Mutations in a minibinder designed against threonine synthase

The target is threonine synthase from Gammaproteobacteria, possibly a single domain of the enzyme.

Target sequence: MPQEKRNQLVISVPSGNFGDLTAGLLAKSLGLPVKRFIAATNANDTVPRFLSSGDWTPHKTVATLSNAMDVSQPNNWPRVEELFRRKSWQLNALGYGALSDEQTRAAVRELAAEGYISEPHAAIAWRVLRDQLQDGEYGLFLGTAHPAKFKESVEDILQQTLPLPAELAERADLPLLSDTLPAEFAALRTYLTGKAS

Starting binder sequence: MRKSDRIAPMEIDEDDEDGKEIAKVNFDGKKITAKRKGDKIIITIEDEKEERRFTIPISKVNSKAFIIALLLWLFVYLN

Backbone model:
């Protein structure tokens, strides 16, 4: 990503226990140039309501299409708050949003119309990201759900049969440069630990 | 530029079956994938002209958080 685009990166994270969001925020604290994160939830929306109102009021957990995110009291939320305090980041810089199951169905259909067959968890993150992405920003949304669990629900939402995952045949059409790279593990480790601004 | 051209998925699959793609991101003509092969994770980075591969022993990959961080750093710096 070009240098100027790195400062305009917005990352939307499907959030149930908030572990993935915590991981992303830790990477930012170590120098990853992310402008902001967005916490995307389903109807189990204790965090979005807290961020909007200041009131921490968990409700009884409800079953949704995005069942891996059916968490009304996220265990990792205190870690998110602590990290914001330690870094002197303002908590209101964290984007947030929640989708109902009906909105989730619509998001899966809309994302499929864009050319991407998704599932409820990723579609929530995409829709919240799409609705909040500002001019000049670039967005990345995480798909963290186990794929085997969502095939049937996706087929029901889309009213179509999904093909079985095809193994990518190979990289035969592209030049392979592995012989010319320095020690691949060392290069990757250097890249991962490279100079963060 | 259309909003859809500025948004990309990053896919991470907790199912690490051998030979299966466990993580993928594709943006602006560059594709980064992670695949398990035996006791290692193979990271493949490709565009229209070239492909690079990195290998990591599976024993060094201890969480989904590690994979997320890895792909985010690669995405940002390889673009």
């Amino acid at each position: 990503m070009p240098q100027e685009k790195r400062n305009q990166l917005v990352i939307s994270v499907p959030s149930g226990n908030f572990g993935d969001l915590t991981a992303g925020l830790l990477a930012k604290s170590l120098g990853l140039p992310v402008k902001r994160f967005i916490a995307a939830t389903n109807a189990n929306d204790t965090v979005p309501r807290f961020l909007s109102s200041g009131d921490w009021t968990p409700h009884k957990t409800v079953a949704t299409l995005s069942n891996a995110m059916d968490v009304s009291q996220p265990n990792n939320w205190p870690r998110v708050e602590e990290l914001f305090r330690r870094k002197s980041w303002q908590l209101n810089a964290l984007g947030y949003g929640a989708l109902s199951d009906e909105q989730t169905r619509a998001a899966v259909r809309e994302l499929a119309a864009e050319g991407y067959i998704s599932e409820p968890h990723a579609a929530i993150a995409w829709r919240v990201l799409r609705d909040q992405l500002q001019d000049g920003e670039y967005g990345l949304f995480l798909g963290t759900a186990h794929p085997a669990k969502f095939k049937e629900s996706v087929e029901d939402i889309l009213q179509q049969t999904l093909p079985l995952p095809a193994e990518l045949a190979e990289r035969a059409d592209l030049p392979l440069l592995s012989d010319t790279l320095p020690a691949e593990f060392a290069a990757l480790r250097t890249y991962l630990t490279g100079k963060a601004s | 530029m259309r909003k859809s051209d500025r948004i990309a998925p990053m896919e991470i699959d907790e199912d690490d079956e051998d030979g299966k793609e466990i993580a993928k991101v594709n943006f602006d003509g560059k594709k980064i994938t992670a695949k398990r092969k035996g006791d290692k994770i193979i990271i493949t980075i490709e565009d229209e002209k070239e492909e690079r591969r990195f290998t990591i022993p599976i024993s060094k990959v201890n969480s989904k958080a590690f994979i997320i961080a890895l792909l985010l750093w690669l995405f940002v710096y390889l673009n």

All structures and binding outcomes described here are computed predictions, not measurements.

Step 1 introduces R6A/R52K into the starting binder, which serves as the template until a better design replaces it, and the change is computed to be neutral. Binder A6 gives up the arginine's contact with target L133 and its hydrogen bonds to the backbone of Q134 and E137, but keeps a main-chain bond to G139. Binder K52 only grazes target L177. The long side chain at position 6 appears dispensable here, and the template stays.

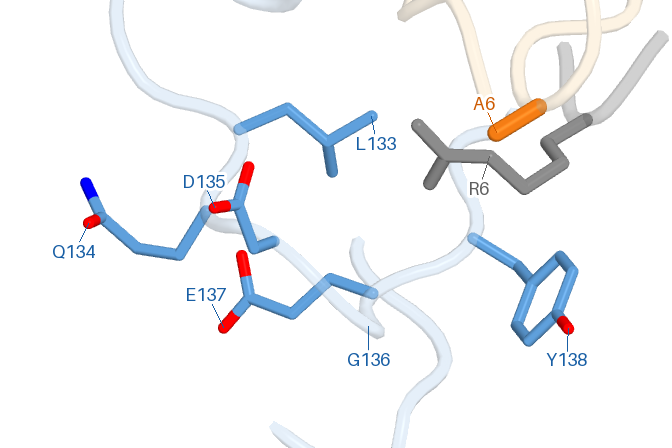
R6A near target L133 to Y138, with the old side chain in gray, the new one in orange and target residues in blue. Dashes in these pictures mark polar contacts in a single prediction; the text counts only contacts that most of the models share.

In step 2, R52K/F75K is computed to be unfavorable. F75, on the binder's helix, lies against target M1, L9 and L140, whereas K75 finds no lasting partner. The binder shifts, and its K64 loses a salt bridge to target D20. Since R52K was tolerated in step 1, the likelier cause is a charge replacing a ring on a hydrophobic patch.

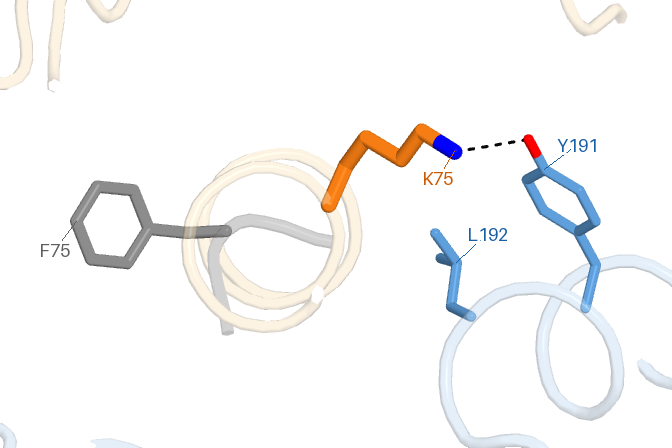
F75K with target Y191 and L192, the old binder superposed on the new pose.

Step 3, Y77F, makes little computed difference. Either ring rests against target R6 from the end of the binder's helix, so the hydroxyl seems to add little. The template is unchanged.

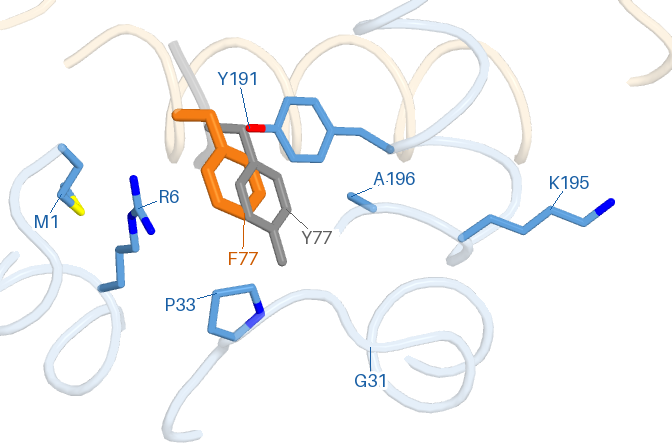
Y77F among target M1, R6, G31, P33, Y191, K195 and A196.

R6K/P9I/K64R, in step 4, is also computed to be neutral and is not kept. Binder K6 loses the same contacts as the alanine did. I9, on the binder's first strand, retains proline's contacts with target Y116 and F141 and adds G143, while R64 preserves the salt bridge to target D20.

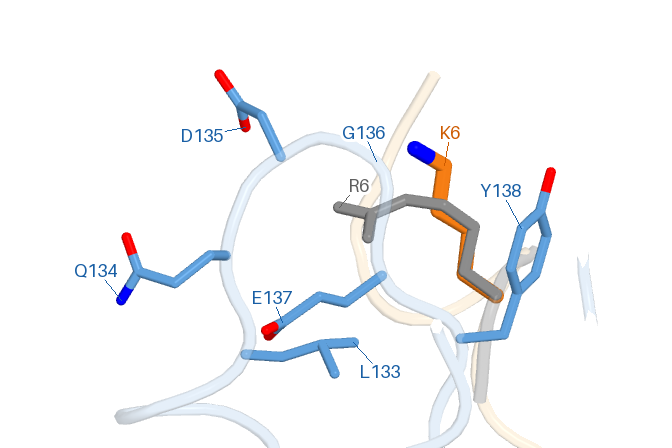
R6K alongside target L133 to Y138.

Step 5 tests E11P/L72K, which is computed to be strongly unfavorable. In the template, binder E11 hydrogen-bonds to target Y116, and binder L72 sits against target I11 and L32. The mutant cannot be placed reliably, so its contacts are unknown. Proline could distort the strand and lysine could be costly to bury, but the two effects are not separated.

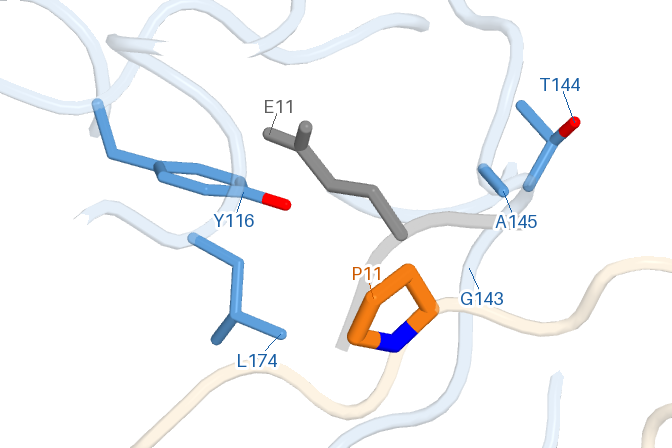
E11P with target Y116, G143, T144, A145 and L174.

For step 6, the mutation L78Y is computed to be favorable. Near the binder's C terminus, leucine only brushes target M1, whereas tyrosine lies against target K195, plausibly along the lysine's aliphatic stem. A salt bridge also appears between binder D28 and target K5. This design becomes the template.

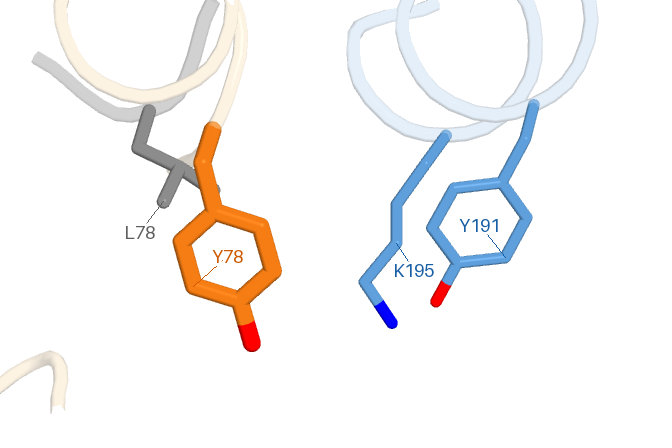
L78Y beside target Y191 and K195.

M10F/F75H, in step 7, is computed to be strongly unfavorable. Binder F10 keeps methionine's main-chain bonds to target F141 and G143 and its contact with L142. H75, however, loses the phenylalanine's hold on target M1 and L140. This suggests that a smaller, more polar ring suits that patch poorly, although M10F may contribute.

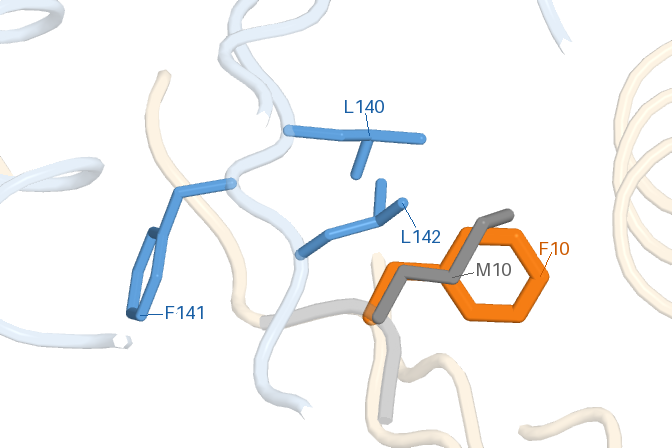
M10F next to target L140, F141 and L142.

Step 8 combines E11V/R52K/L72F and is computed to be unfavorable. Binder V11 cannot make glutamate's hydrogen bond to target Y116, and K52 loosens the contact with target L177. Binder F72 reaches target L140 in addition to I11 and L32, but the binder shifts and its E51 loses a main-chain bond to target P175. The missing Y116 bond or crowding by the ring could be responsible.

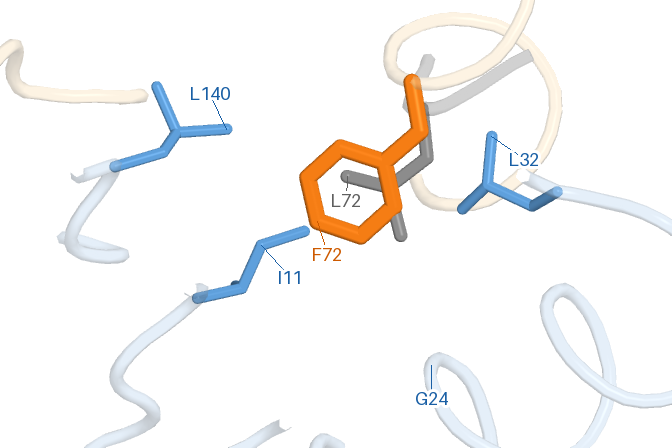
L72F among target I11, G24, L32 and L140.

In step 9, A8I/R53Y/L72R is computed to be strongly unfavorable. Binder I8 keeps the main-chain bonds to target G139 and F141. On the binder's fifth strand, Y53 touches target L177 and S178 but lacks the main-chain bonds that R53 makes to L177 and D179. Binder R72 loses target I11 and brings a charge next to L32, and the pose moves. Weakened strand pairing and the misplaced charge are both plausible causes.

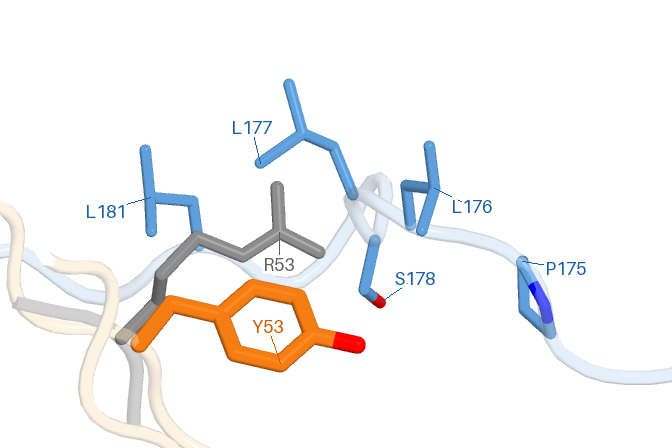
R53Y with target P175 to S178 and L181, the old binder superposed on the new pose.

K31W/E51Y/I56F follows in step 10 and is computed to be strongly unfavorable. Binder W31 loses lysine's marginal contact with target L168. Y51 retains glutamate's pairing with target P175 and L177 and removes a negative charge near E170, while F56 exchanges target A183 for L181 and P182. These modest changes do not explain so large a loss.

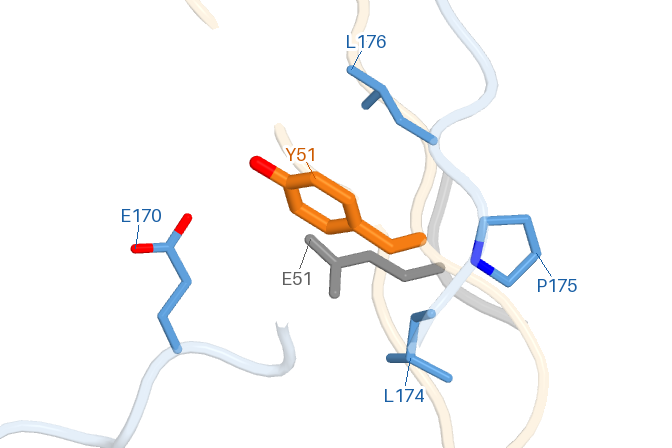
E51Y near target E170, L174, P175 and L176.

Step 11, I12V/D13Y, is computed to be favorable. Binder V12 keeps the main-chain bond to target G143. In the loop that follows, D13 touches only target H146, whereas Y13 spreads across T144, A145, H146 and P147. Broader coverage by the ring probably explains the gain, though neither mutation is tested alone. Both enter the template.

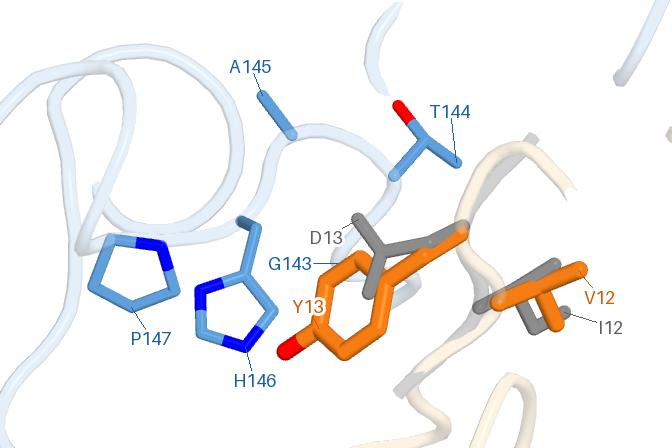
D13Y and I12V with target G143 to P147, the old binder superposed on the new pose.

In step 12, R6Q/A8Q/M10L is computed to be unfavorable. Binder Q6 keeps arginine's hydrogen bonds but loses target Y138, Q8 preserves the strand pairing, and L10 adds target L140. Elsewhere, binder K3 loses its side-chain packing with target R130, and binder I68 leaves target D20. The contacts point to no clear cause.

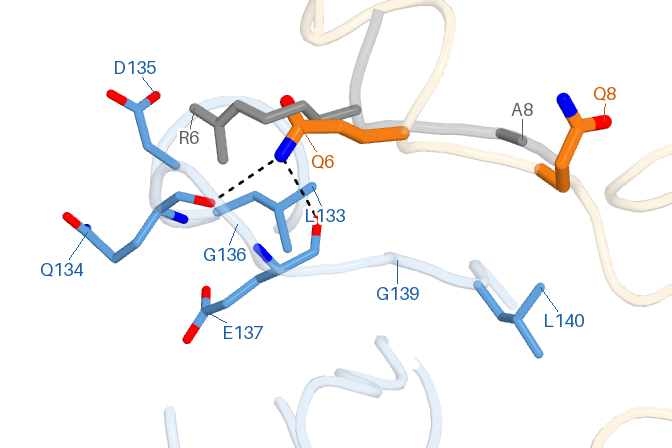
R6Q and A8Q with target L133 to E137, G139 and L140.

The computed effect of F54I, in step 13, is neutral. Binder F54 is only in light contact with target T180, and I54 settles against D179 instead. Either hydrophobic side chain seems acceptable on this part of the fifth strand, and the template keeps phenylalanine.

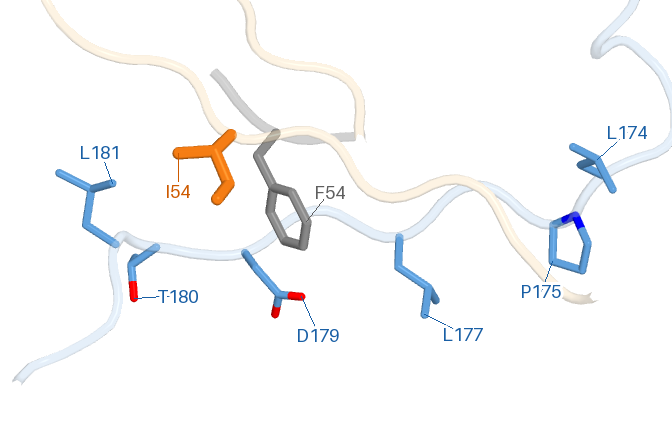
F54I near target L174, P175, L177 and D179 to L181.

Step 14 introduces A8I/F66Y/A69M, which is computed to be favorable. Binder I8 pairs with the target strand as alanine does. On the binder's helix, Y66 trades contact with target F185 for a hydrogen bond to the backbone of A183. Where A69 scarcely reaches F185, M69 engages it together with target L26 and A27, apparently filling a hydrophobic gap. Binder R2 and S4 also gain polar contacts with target E114. The individual contributions are unresolved, and all three mutations are carried forward.

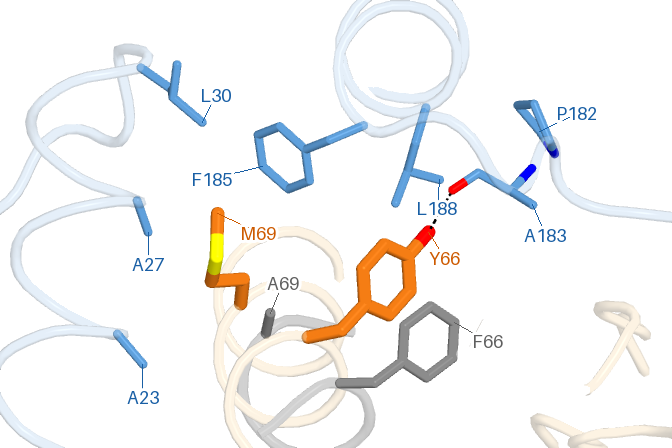
A69M and F66Y among target A23, A27, L30, P182, A183, F185 and L188.

F75K alone, in step 15, is computed to be strongly unfavorable. Binder K75 still touches target L140 but loses M1 and L9, along with the main-chain bond to M1. This isolates the importance of F75 and supports the inference from steps 2 and 7 that the patch prefers a large nonpolar side chain.

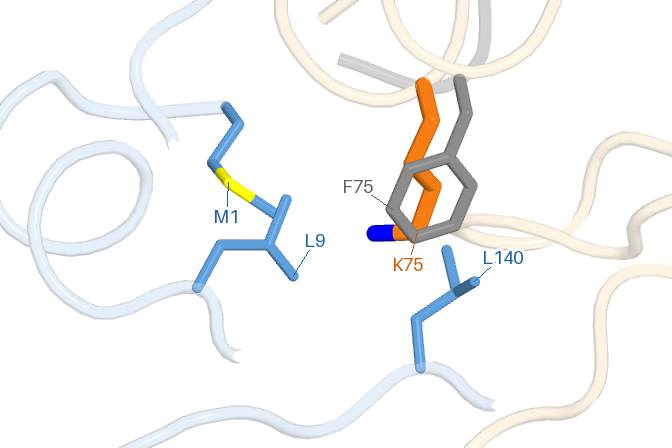
F75K with target M1, L9 and L140.

Step 16 tests E46K, a charge reversal that is computed to be neutral. On the binder's fourth strand, K46 keeps the contact with target L174 but loses the salt bridge to R171. A new bridge between binder R52 and target D179 may compensate. The template is retained.

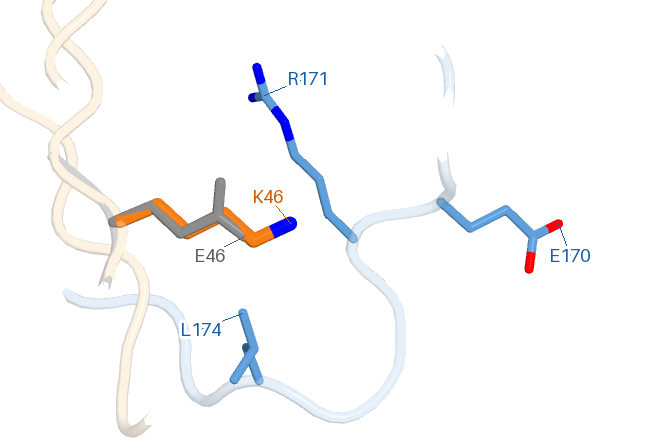
E46K near target E170, R171 and L174.

The best design is the product of step 14. It carries A8I/I12V/D13Y/F66Y/A69M/L78Y, has a confidently modelled interface, and is computed to be far more favorable than the starting binder.

Final binder sequence: MRKSDRIIPMEVYEDDEDGKEIAKVNFDGKKITAKRKGDKIIITIEDEKEERRFTIPISKVNSKAYIIMLLLWLFVYYN

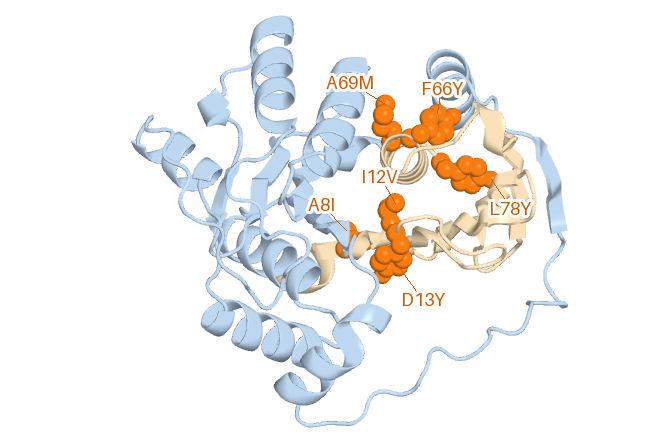
The final complex, with the target in pale blue, the binder in pale orange and side chains that differ from the start as orange spheres.

The predictions favor a binder that pairs with two target strands and lays a hydrophobic helix against the target. Binder positions 8, 10 and 12 make main-chain bonds to target G139, F141 and G143, while positions 51, 53 and 55 pair with target P175 to L181. On the helix, the clearest preference is for phenylalanine at 75, against target M1, L9 and L140. Leucine at 72 is best retained, since every variant replacing it fares worse, though always alongside other mutations.

Gains accompany larger side chains where the original makes little contact: tyrosine at binder position 13 over target T144 to P147, methionine at 69 between target L26, A27 and F185, and tyrosine at 78, although its contact with target K195 does not persist in the final model. Tyrosine at 66 and glutamate at 11 supply hydrogen bonds to target A183 and Y116, respectively. Binder positions 6, 9, 46, 52, 54 and 77 accept at least some substitutions, as does 64 with its positive charge preserved. The predictions argue against charged or polar residues at 72 and 75 and, less certainly, against removing E11, disturbing the strand pairing, or adding aromatic bulk at 31, 51 and 56 together.